Scientist: The target is an RsbRD N-terminal domain-containing protein from an Acidobacteriota bacterium: MTEEIRRLLRNGQETIVRTWTEKVTADRRIHTDESLSYLQLVDHIPQIVEELHEALGESRAEAQMIMQGREHGRQRWRQGYELKEVVRELTLLRVTLVEFIEHYRGALTPRPPEELARSFHRINVFMDDEIYRTVEAYLDASGNPQSN

The starting binder is a nanobody: QVQLVESGGGSVQAGGSLRLSCAASGRLASLGVVAWFRQAPGKERENVAVIDLILERIYYAESVKGRFTISRDNAKNTVYLQMNSLKPEDTAVYYCAADRFGSSLYTLPEAYAYWGQGTQVTVSS

A model of the two together, with the target as the first chain:
């Protein structure tokens, strides 16, 4: 189960990021993206998806490589995002990931339902941690303007 | 948006070969599935071959199995249809189609958001 999901994420990384971009640009609660190029908009999102792929591996990426969420949080502060916009776009990433995997569920090897549920649980825990660290880094950046 | 452009069509005698190309204007890796359809005069458009880029699976219509091969070249952003042992009943306009996601309904045109304009293949006896 997990290896099949990892394969979907590896092969689908650009599909996921593109789908996420469409959700973000259509979302009425996010406005700061309107002034960004595609590359500026995706920022560290591709790397966060790669972190998930690694985190689902046997090694769990040798413990916590949750650095991309922190860099994303700092960059969103520099880009003038409101914090609620940053949280919203990451919740849309979680939705995108879940919908992507659910779309391909019928093509996965049949297994007890609890195996897929465990995989979704791991993905959700990962996304919760990414959101937390992104928010933490955003707040750290906004609360430390001492370079003036 | 993705634009698709077919090439490689033409006329050939029965038993001959042609290779169709489908060039994608965006990144091929952002697509989940690419397919070839064909439409003969007076007939409905029918699926010929599908390559699912996410599942890494290939499907063929029964009428072309063993004769046609679908493949991709990410470096050239292109999907190919190699058509061997061509028969007069293979005469049709061939269309490239794609979508961001694969579908269990992959033989239906409605599963595909992006379409090329088609290329004519004519097989004479």
């Amino acid at each position: 189960m997990t290896e099949e999901i990892r394969r979907l994420l590896r092969n689908g990384q650009e599909t996921i990021v593109r789908t996420w971009t469409e959700k973000v640009t259509a979302d009425r609660r996010i406005h700061t993206d309107e002034s960004l190029s595609y590359l500026q908009l995706v920022d560290h999102i591709p790397q966060i998806v790669e972190e998930l792929h690694e985190a689902l591996g046997e090694s769990r990426a040798e413990a916590q490589m949750i650095m991309q969420g922190r860099e994303h949080g700092r960059q969103r502060w520099r880009q003038g995002y409101e914090l609620k916009e940053v949280v919203r776009e990451l919740t849309l990433l979680r939705v995108t990931l879940v919908e992507f995997i659910e779309h391909y569920r019928g093509a996965l090897t049949p297994r007890p339902p609890e195996e897929l549920a465990r995989s979704f649980h791991r993905i959700n825990v990962f996304m919760d941690d990414e959101i937390y660290r992104t928010v933490e880094a955003y707040l750290d950046a906004s609360g430390n303007p001492q370079s003036n | 948006q993705v634009q698709l452009v077919e090439s490689g069509g033409g006329s050939v005698q029965a038993g001959g070969s042609l290779r169709l190309s489908c060039a994608a204007s965006g990144r091929l890796a952002s697509l989940g599935v690419v397919a070839w359809f064909r439409q003969a005069p007076g007939k409905e458009r029918e699926n010929v071959a599908v390559i699912d880029l996410i599942l890494e699976r290939i499907y063929y219509a029964e009428s072309v199995k063993g004769r046609f091969t679908i493949s991709r070249d990410n470096a050239k952003n292109t999907v190919y249809l190699q058509m061997n042992s061509l028969k007069p009943e293979d005469t049709a306009v061939y269309y490239c189609a794609a979508d961001r996601f694969g579908s269990s309904l992959y033989t239906l045109p409605e599963a595909y958001a992006y379409w090329g304009q088609g290329t004519q293949v004519t097989v004479s006896s």

Numbering is sequential along each chain, with no antibody scheme. Where do the two meet?

Colleague: On target helices, around Arg7 to Glu22 and Phe100 to Ala107. Every structure and outcome here is computed, and none is measured.

In the binder's CDR1, Arg27, Ala29 and Ser30 gather around target Glu14. In CDR2, Ile54 and Leu55 together cover target Phe100, Tyr104 and Ala107, while Glu56 pairs with target Arg7. In CDR3, Arg100 pairs with target Glu22, and Phe101 and Gly102 meet the target's aromatic patch.

Scientist: The first trial combines L31N, L55F and G102I. Before I order it, does it hurt binding?

Colleague: Yes, predicted binding suffers badly. Originally, binder Leu31 grazes target Thr15, Leu55 rests on target Tyr104 and Ala107, and the Gly102 backbone hydrogen-bonds to target His103 and Tyr104. The variant has no reliable placement. Isoleucine may not fit where glycine approaches so closely, but any of the substitutions could be responsible.

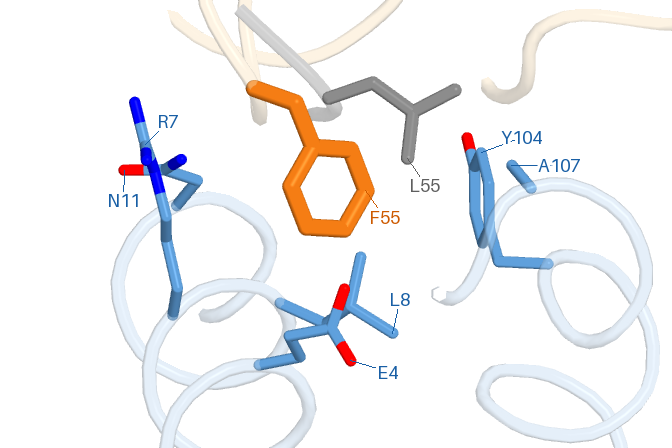
L55F laid onto the earlier pose near target Tyr104 and Ala107, with the old side chain gray, the new one orange and target residues blue. Only one of the repeated predictions is pictured each time, with dashes for its possible hydrogen bonds; the text goes by what most predictions agree on, which may be fewer bonds.

Scientist: Would R27Y with L55I outcompete the starting design?

Colleague: No, it is predicted to lose. Binder Arg27 forms a salt bridge with target Glu14, whereas Tyr27 lies against target Arg18. Ile55 keeps leucine's partners. Binder Ser30 also gains contact with Arg18, and Glu56 stops resting on target Asn11. Losing the charge pair is a plausible cost.

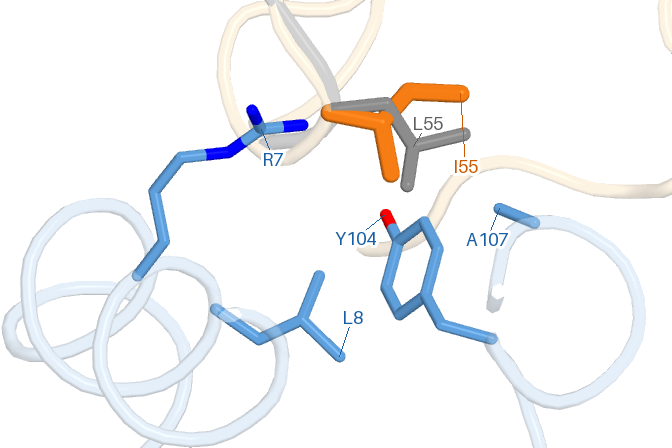
L55I beside target Arg7, Leu8, Tyr104 and Ala107.

Scientist: Give a verdict on R57K with S104E: tighter, looser or the same?

Colleague: Much looser, by prediction. Binder Arg57 hydrogen-bonds to the backbone of target Ala107, and the shorter lysine finds no lasting partner. Binder position 104 goes from no stable contact to brushing target Gly106. Either the lost bond or a poorly accommodated negative charge could matter.

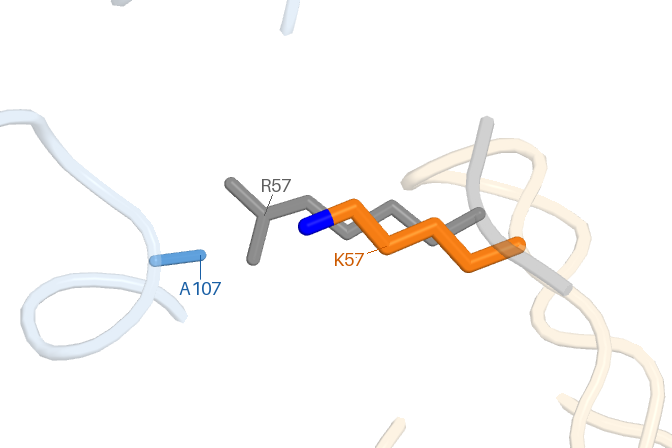
R57K beside target Ala107.

Scientist: Does R27H with S30R hurt binding?

Colleague: Yes, severely in the prediction. Binder Arg27 and Ser30 both contact target Glu14, and Ser30 makes a backbone hydrogen bond to target Thr15. Afterwards, the binder's position is uncertain. Mostly neutral histidine is a poor partner for glutamate, and a long arginine near target Arg18 might add crowding or repulsion.

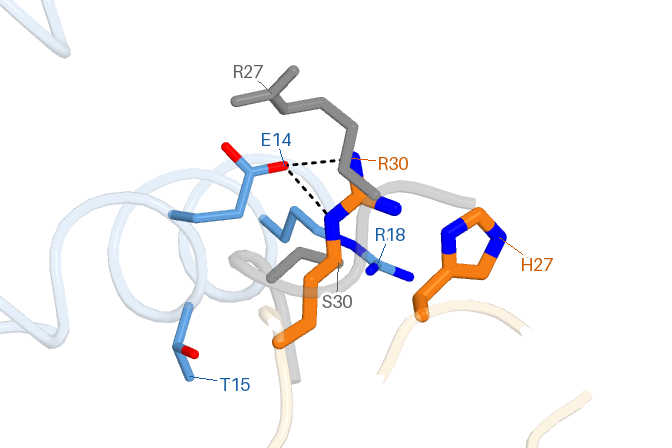
S30R and R27H with target Glu14, Thr15 and Arg18.

Scientist: Would S30T, L53Q and F101M together outcompete the start?

Colleague: Yes, that is the prediction, and all three carry forward. Binder Thr30 keeps serine's contacts and adds target Arg18. Gln53 makes a backbone hydrogen bond to target Asn11, which leucine only grazes. Met101 retains target Phe100 and His103 while trading Thr15 for Tyr104, perhaps because a flexible chain settles well among rings.

The gain comes despite binder Arg27 losing its packing against target Glu14 and binder Arg100 approaching the like-charged target Arg18. No single substitution can take the credit.

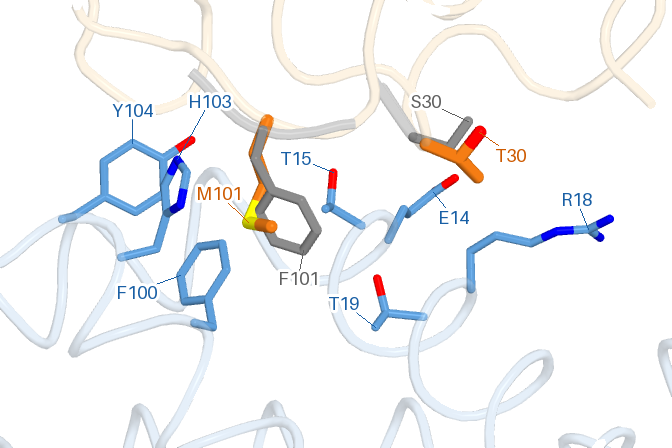
F101M and S30T with target Glu14, Arg18, Phe100, His103 and Tyr104.

Scientist: Against that best design so far, are L31R, I54L and G102K tighter, looser or the same?

Colleague: Far looser, as modelled. Beforehand, binder Ile54 sits against target Gly12, Phe100 and Tyr104 and makes a backbone hydrogen bond to Asn11, while binder Leu31 and Gly102 keep their original roles. No convincing arrangement emerges afterwards. This again suggests little room at position 102, although position 31 changes in both trials too.

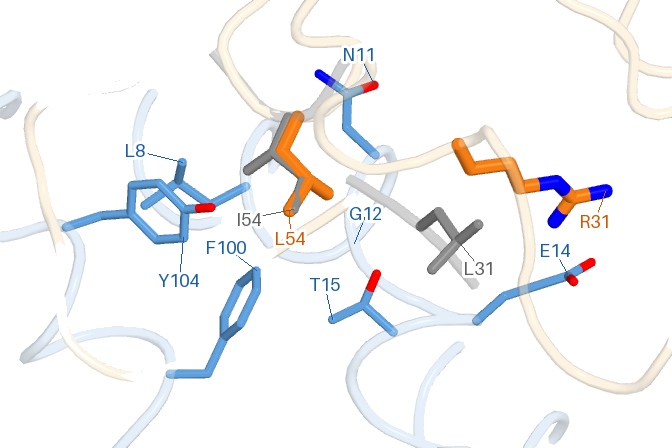
I54L and L31R laid onto the earlier pose near target Asn11, Thr15, Phe100 and Tyr104.

Scientist: Before I order A29S with Q53L and M101F, does binding suffer?

Colleague: Yes, the predicted loss is large. Binder Ser29 keeps alanine's contact with target Glu14 and adds hydrogen bonds to Glu14 and Thr15. However, Leu53 gives up the bond to target Asn11, Phe101 trades target Tyr104 for Thr15, and Thr30 leaves target Glu14. The new hydrogen bonds apparently fail to compensate.

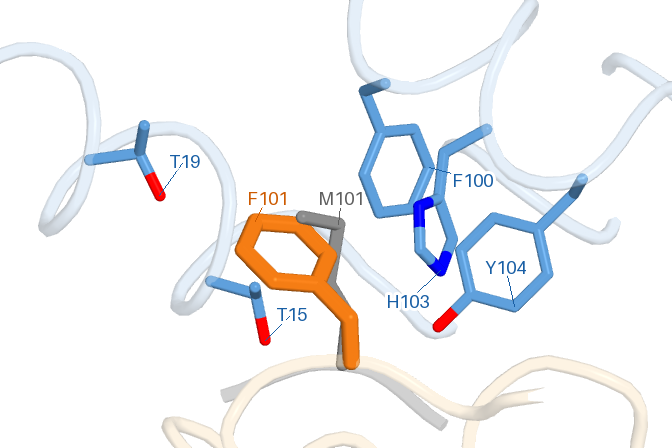
M101F among target Thr15, Phe100, His103 and Tyr104.

Scientist: Would S103T with L105R outcompete the best design so far?

Colleague: Yes, it is expected to, and both are kept. Neither original binder residue has a lasting target contact. Thr103 now just brushes target His103, and Arg105 still has no partner, so the contacts don't explain the gain. An effect on CDR3 shape is possible.

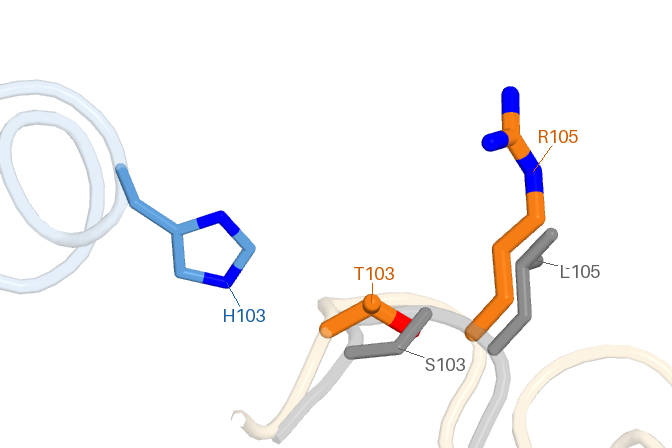
S103T and L105R with target His103.

Scientist: What is the verdict on A29Y, G32S and I54Q?

Colleague: Much looser predicted binding. Binder Tyr29 stays on target Glu14, and position 32 shifts its faint contact from target Thr15 to Tyr104. Gln54 still meets target Phe100 and Tyr104 and adds hydrogen bonds to the target backbone at Leu8 and Gly12. Binder Arg57 and Met101 gain contacts too.

But binder Arg27 loses its salt bridge, and Thr30 and Gln53 lose their backbone hydrogen bonds. Burying a polar amide may be costly, or the larger CDR1 residues may displace their loop.

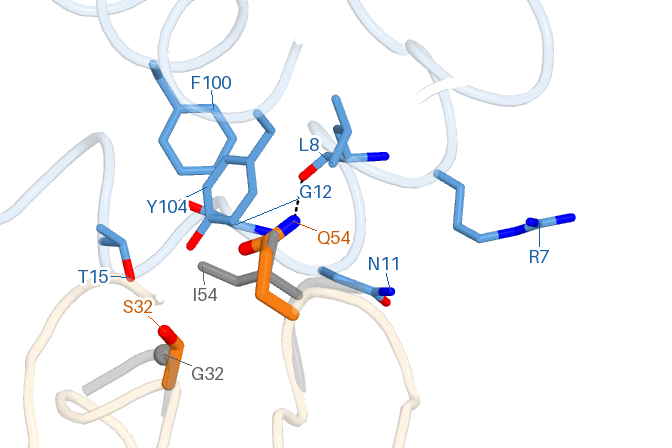
I54Q and G32S with target Leu8, Asn11, Gly12, Phe100 and Tyr104.

Scientist: Does R57K with L108N hurt binding?

Colleague: Yes, computed binding weakens. Binder Arg57 has no persistent contact in the best design so far, nor does Leu108, and neither replacement gains one. Binder Thr30 loses its bond to target Thr15 and its contact with Arg18. That suggests an indirect effect, whose route is unclear.

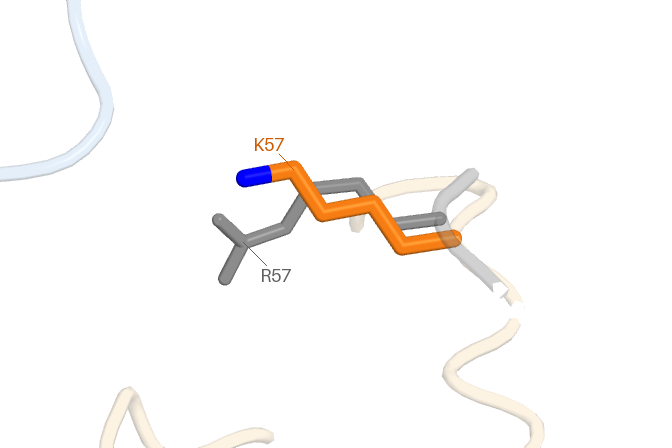
R57K, with no target residue close enough to be drawn.

Scientist: Would V33I, T107Y and L108N outcompete the best design so far?

Colleague: Yes, the predictions favor them, and all three carry forward. None of these binder positions holds a target contact before or after, so the interface offers no direct explanation. They might support the loops. Since L108N also appears in the preceding loss, its own contribution is unknown.

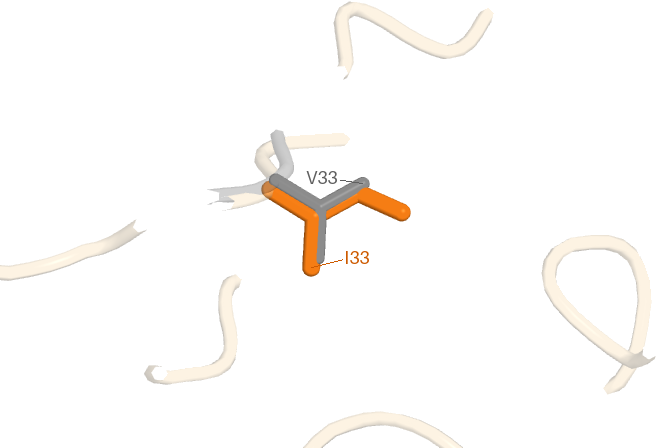
V33I, with no target residue near enough to show.

Scientist: G32H with I54D: tighter, looser or the same?

Colleague: Far looser, by prediction. Binder Gly32 lies at the edge of target Thr15, and Ile54 now nestles against target Gly12, Thr15, Phe100 and Tyr104. The variant cannot be placed with confidence. Aspartate probably pays heavily to shed water in that largely nonpolar patch, and histidine may crowd it.

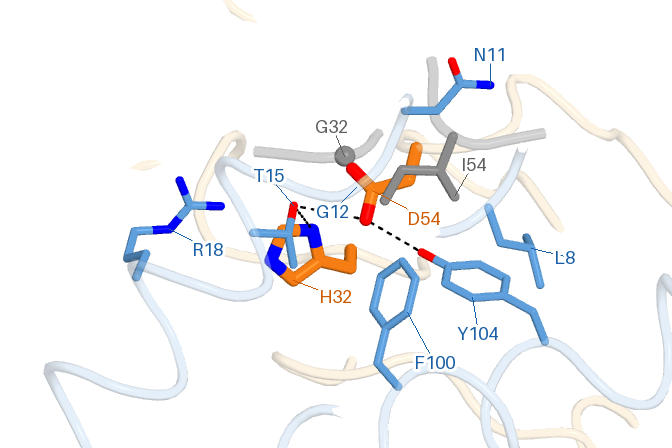
I54D and G32H with target Gly12, Thr15, Phe100 and Tyr104.

Scientist: Before A29S, E56A and R100E go on the order sheet, do they hurt?

Colleague: Yes, predicted binding falls sharply. Binder Arg100 lies along target Thr15 and Thr19 and pairs with Glu22; Glu100 instead puts a negative charge beside that acid. Ala56 loses the hydrogen bond that Glu56 now makes to target Asn11, and Ile54 leaves target Gly12, though Ser29 gains a bond to target Glu14. Charge reversal is the likeliest cause, but it isn't isolated.

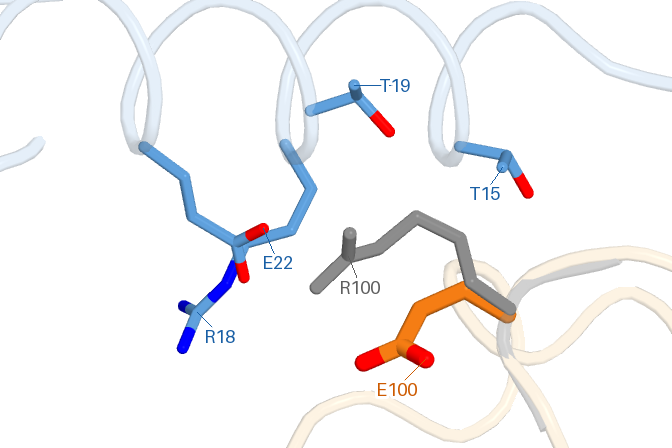
R100E with target Thr15, Arg18, Thr19 and Glu22.

Scientist: Would A29P, T30I and I54V outcompete the best design so far?

Colleague: No, they are predicted to lose by a wide margin. Binder Pro29 stays against target Glu14, but Ile30 only skims target Thr15, giving up threonine's packing and hydrogen bond. The smaller Val54 keeps target Asn11 and Tyr104 while losing Gly12, Thr15 and Phe100. Binder Arg27 loses its salt bridge, and Arg100 swaps packing on target Thr15 for a backbone hydrogen bond. Even similar shapes seem to disturb this fit.

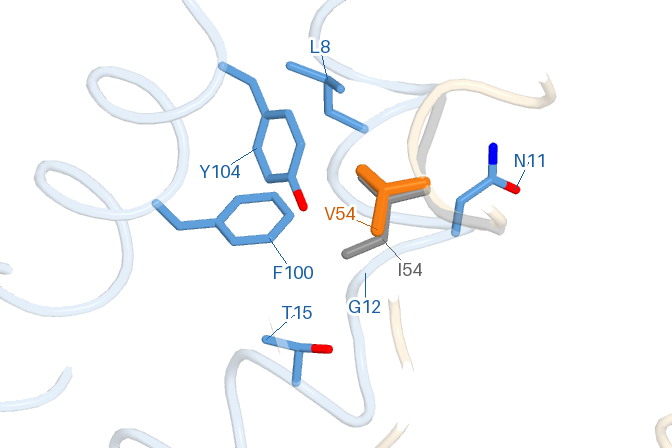
I54V with target Asn11, Gly12, Thr15, Phe100 and Tyr104.

Scientist: Give a verdict on A29S, T30S and M101F.

Colleague: Much looser, as modelled. Binder Ser29 replaces packing on target Glu14 with a hydrogen bond, Ser30 keeps threonine's contacts, and Phe101 again trades target Tyr104 for Thr15. Methionine may suit the aromatic patch better, but both returns to phenylalanine include A29S, so their effects can't be separated.

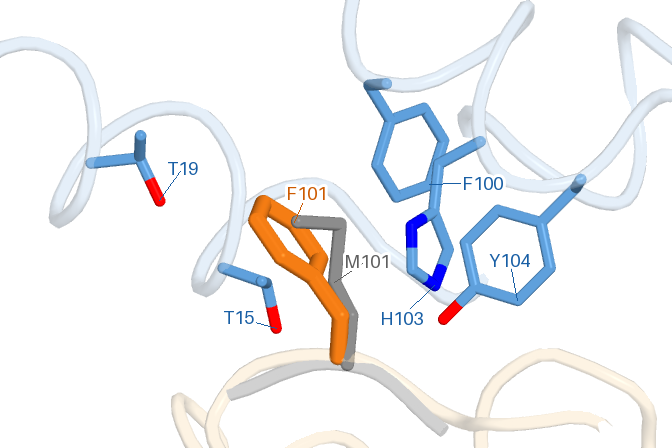
M101F with target Thr15, Thr19, Phe100, His103 and Tyr104.

Scientist: Which design is best overall?

Colleague: The one carrying S30T, V33I, L53Q, F101M, S103T, L105R, T107Y and L108N. It is predicted to bind far better than the start, with a confidently modelled interface.

Its sequence is: QVQLVESGGGSVQAGGSLRLSCAASGRLATLGIVAWFRQAPGKERENVAVIDQILERIYYAESVKGRFTISRDNAKNTVYLQMNSLKPEDTAVYYCAADRMGTSRYYNPEAYAYWGQGTQVTVSS

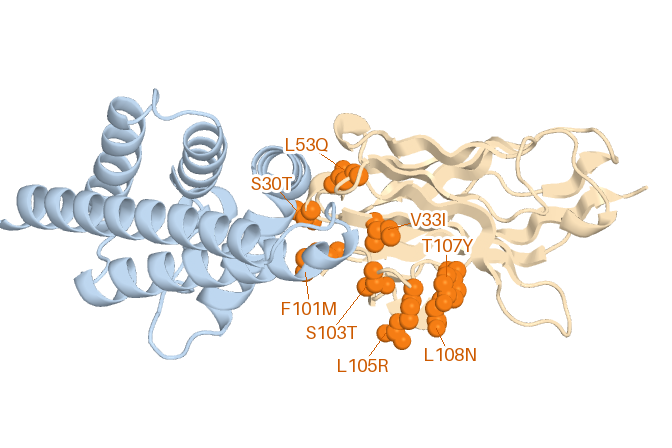
The final complex, with the target pale blue, the binder pale orange and side chains that differ from the start as orange spheres.

Scientist: So what does this target want from a binder?

Colleague: The predictions favor a nonpolar center, with binder Ile54, Leu55 and Met101 covering the patch around target Phe100 and Tyr104, and a small Gly102 bringing its backbone up to target His103 and Tyr104. Around that, they favor positive binder residues, Arg27 and Arg100, opposite target Glu14 and Glu22. Compact Ala29 and Thr30 suit the Glu14 edge, and polar Glu56, possibly helped by Gln53, suits target Asn11. Substitutions outside direct contact can matter too.

The predictions disfavor variants that remove those salt bridges, put bulk at binder positions 32 or 102, or replace Ile54 with something polar, smaller or differently branched. Variants with Ser29 or Lys57 also fare worse. These substitutions all come in combinations, so each preference is an inference, but extra hydrogen bonds don't appear to repay disturbing the central packing or its flanking charge pairs.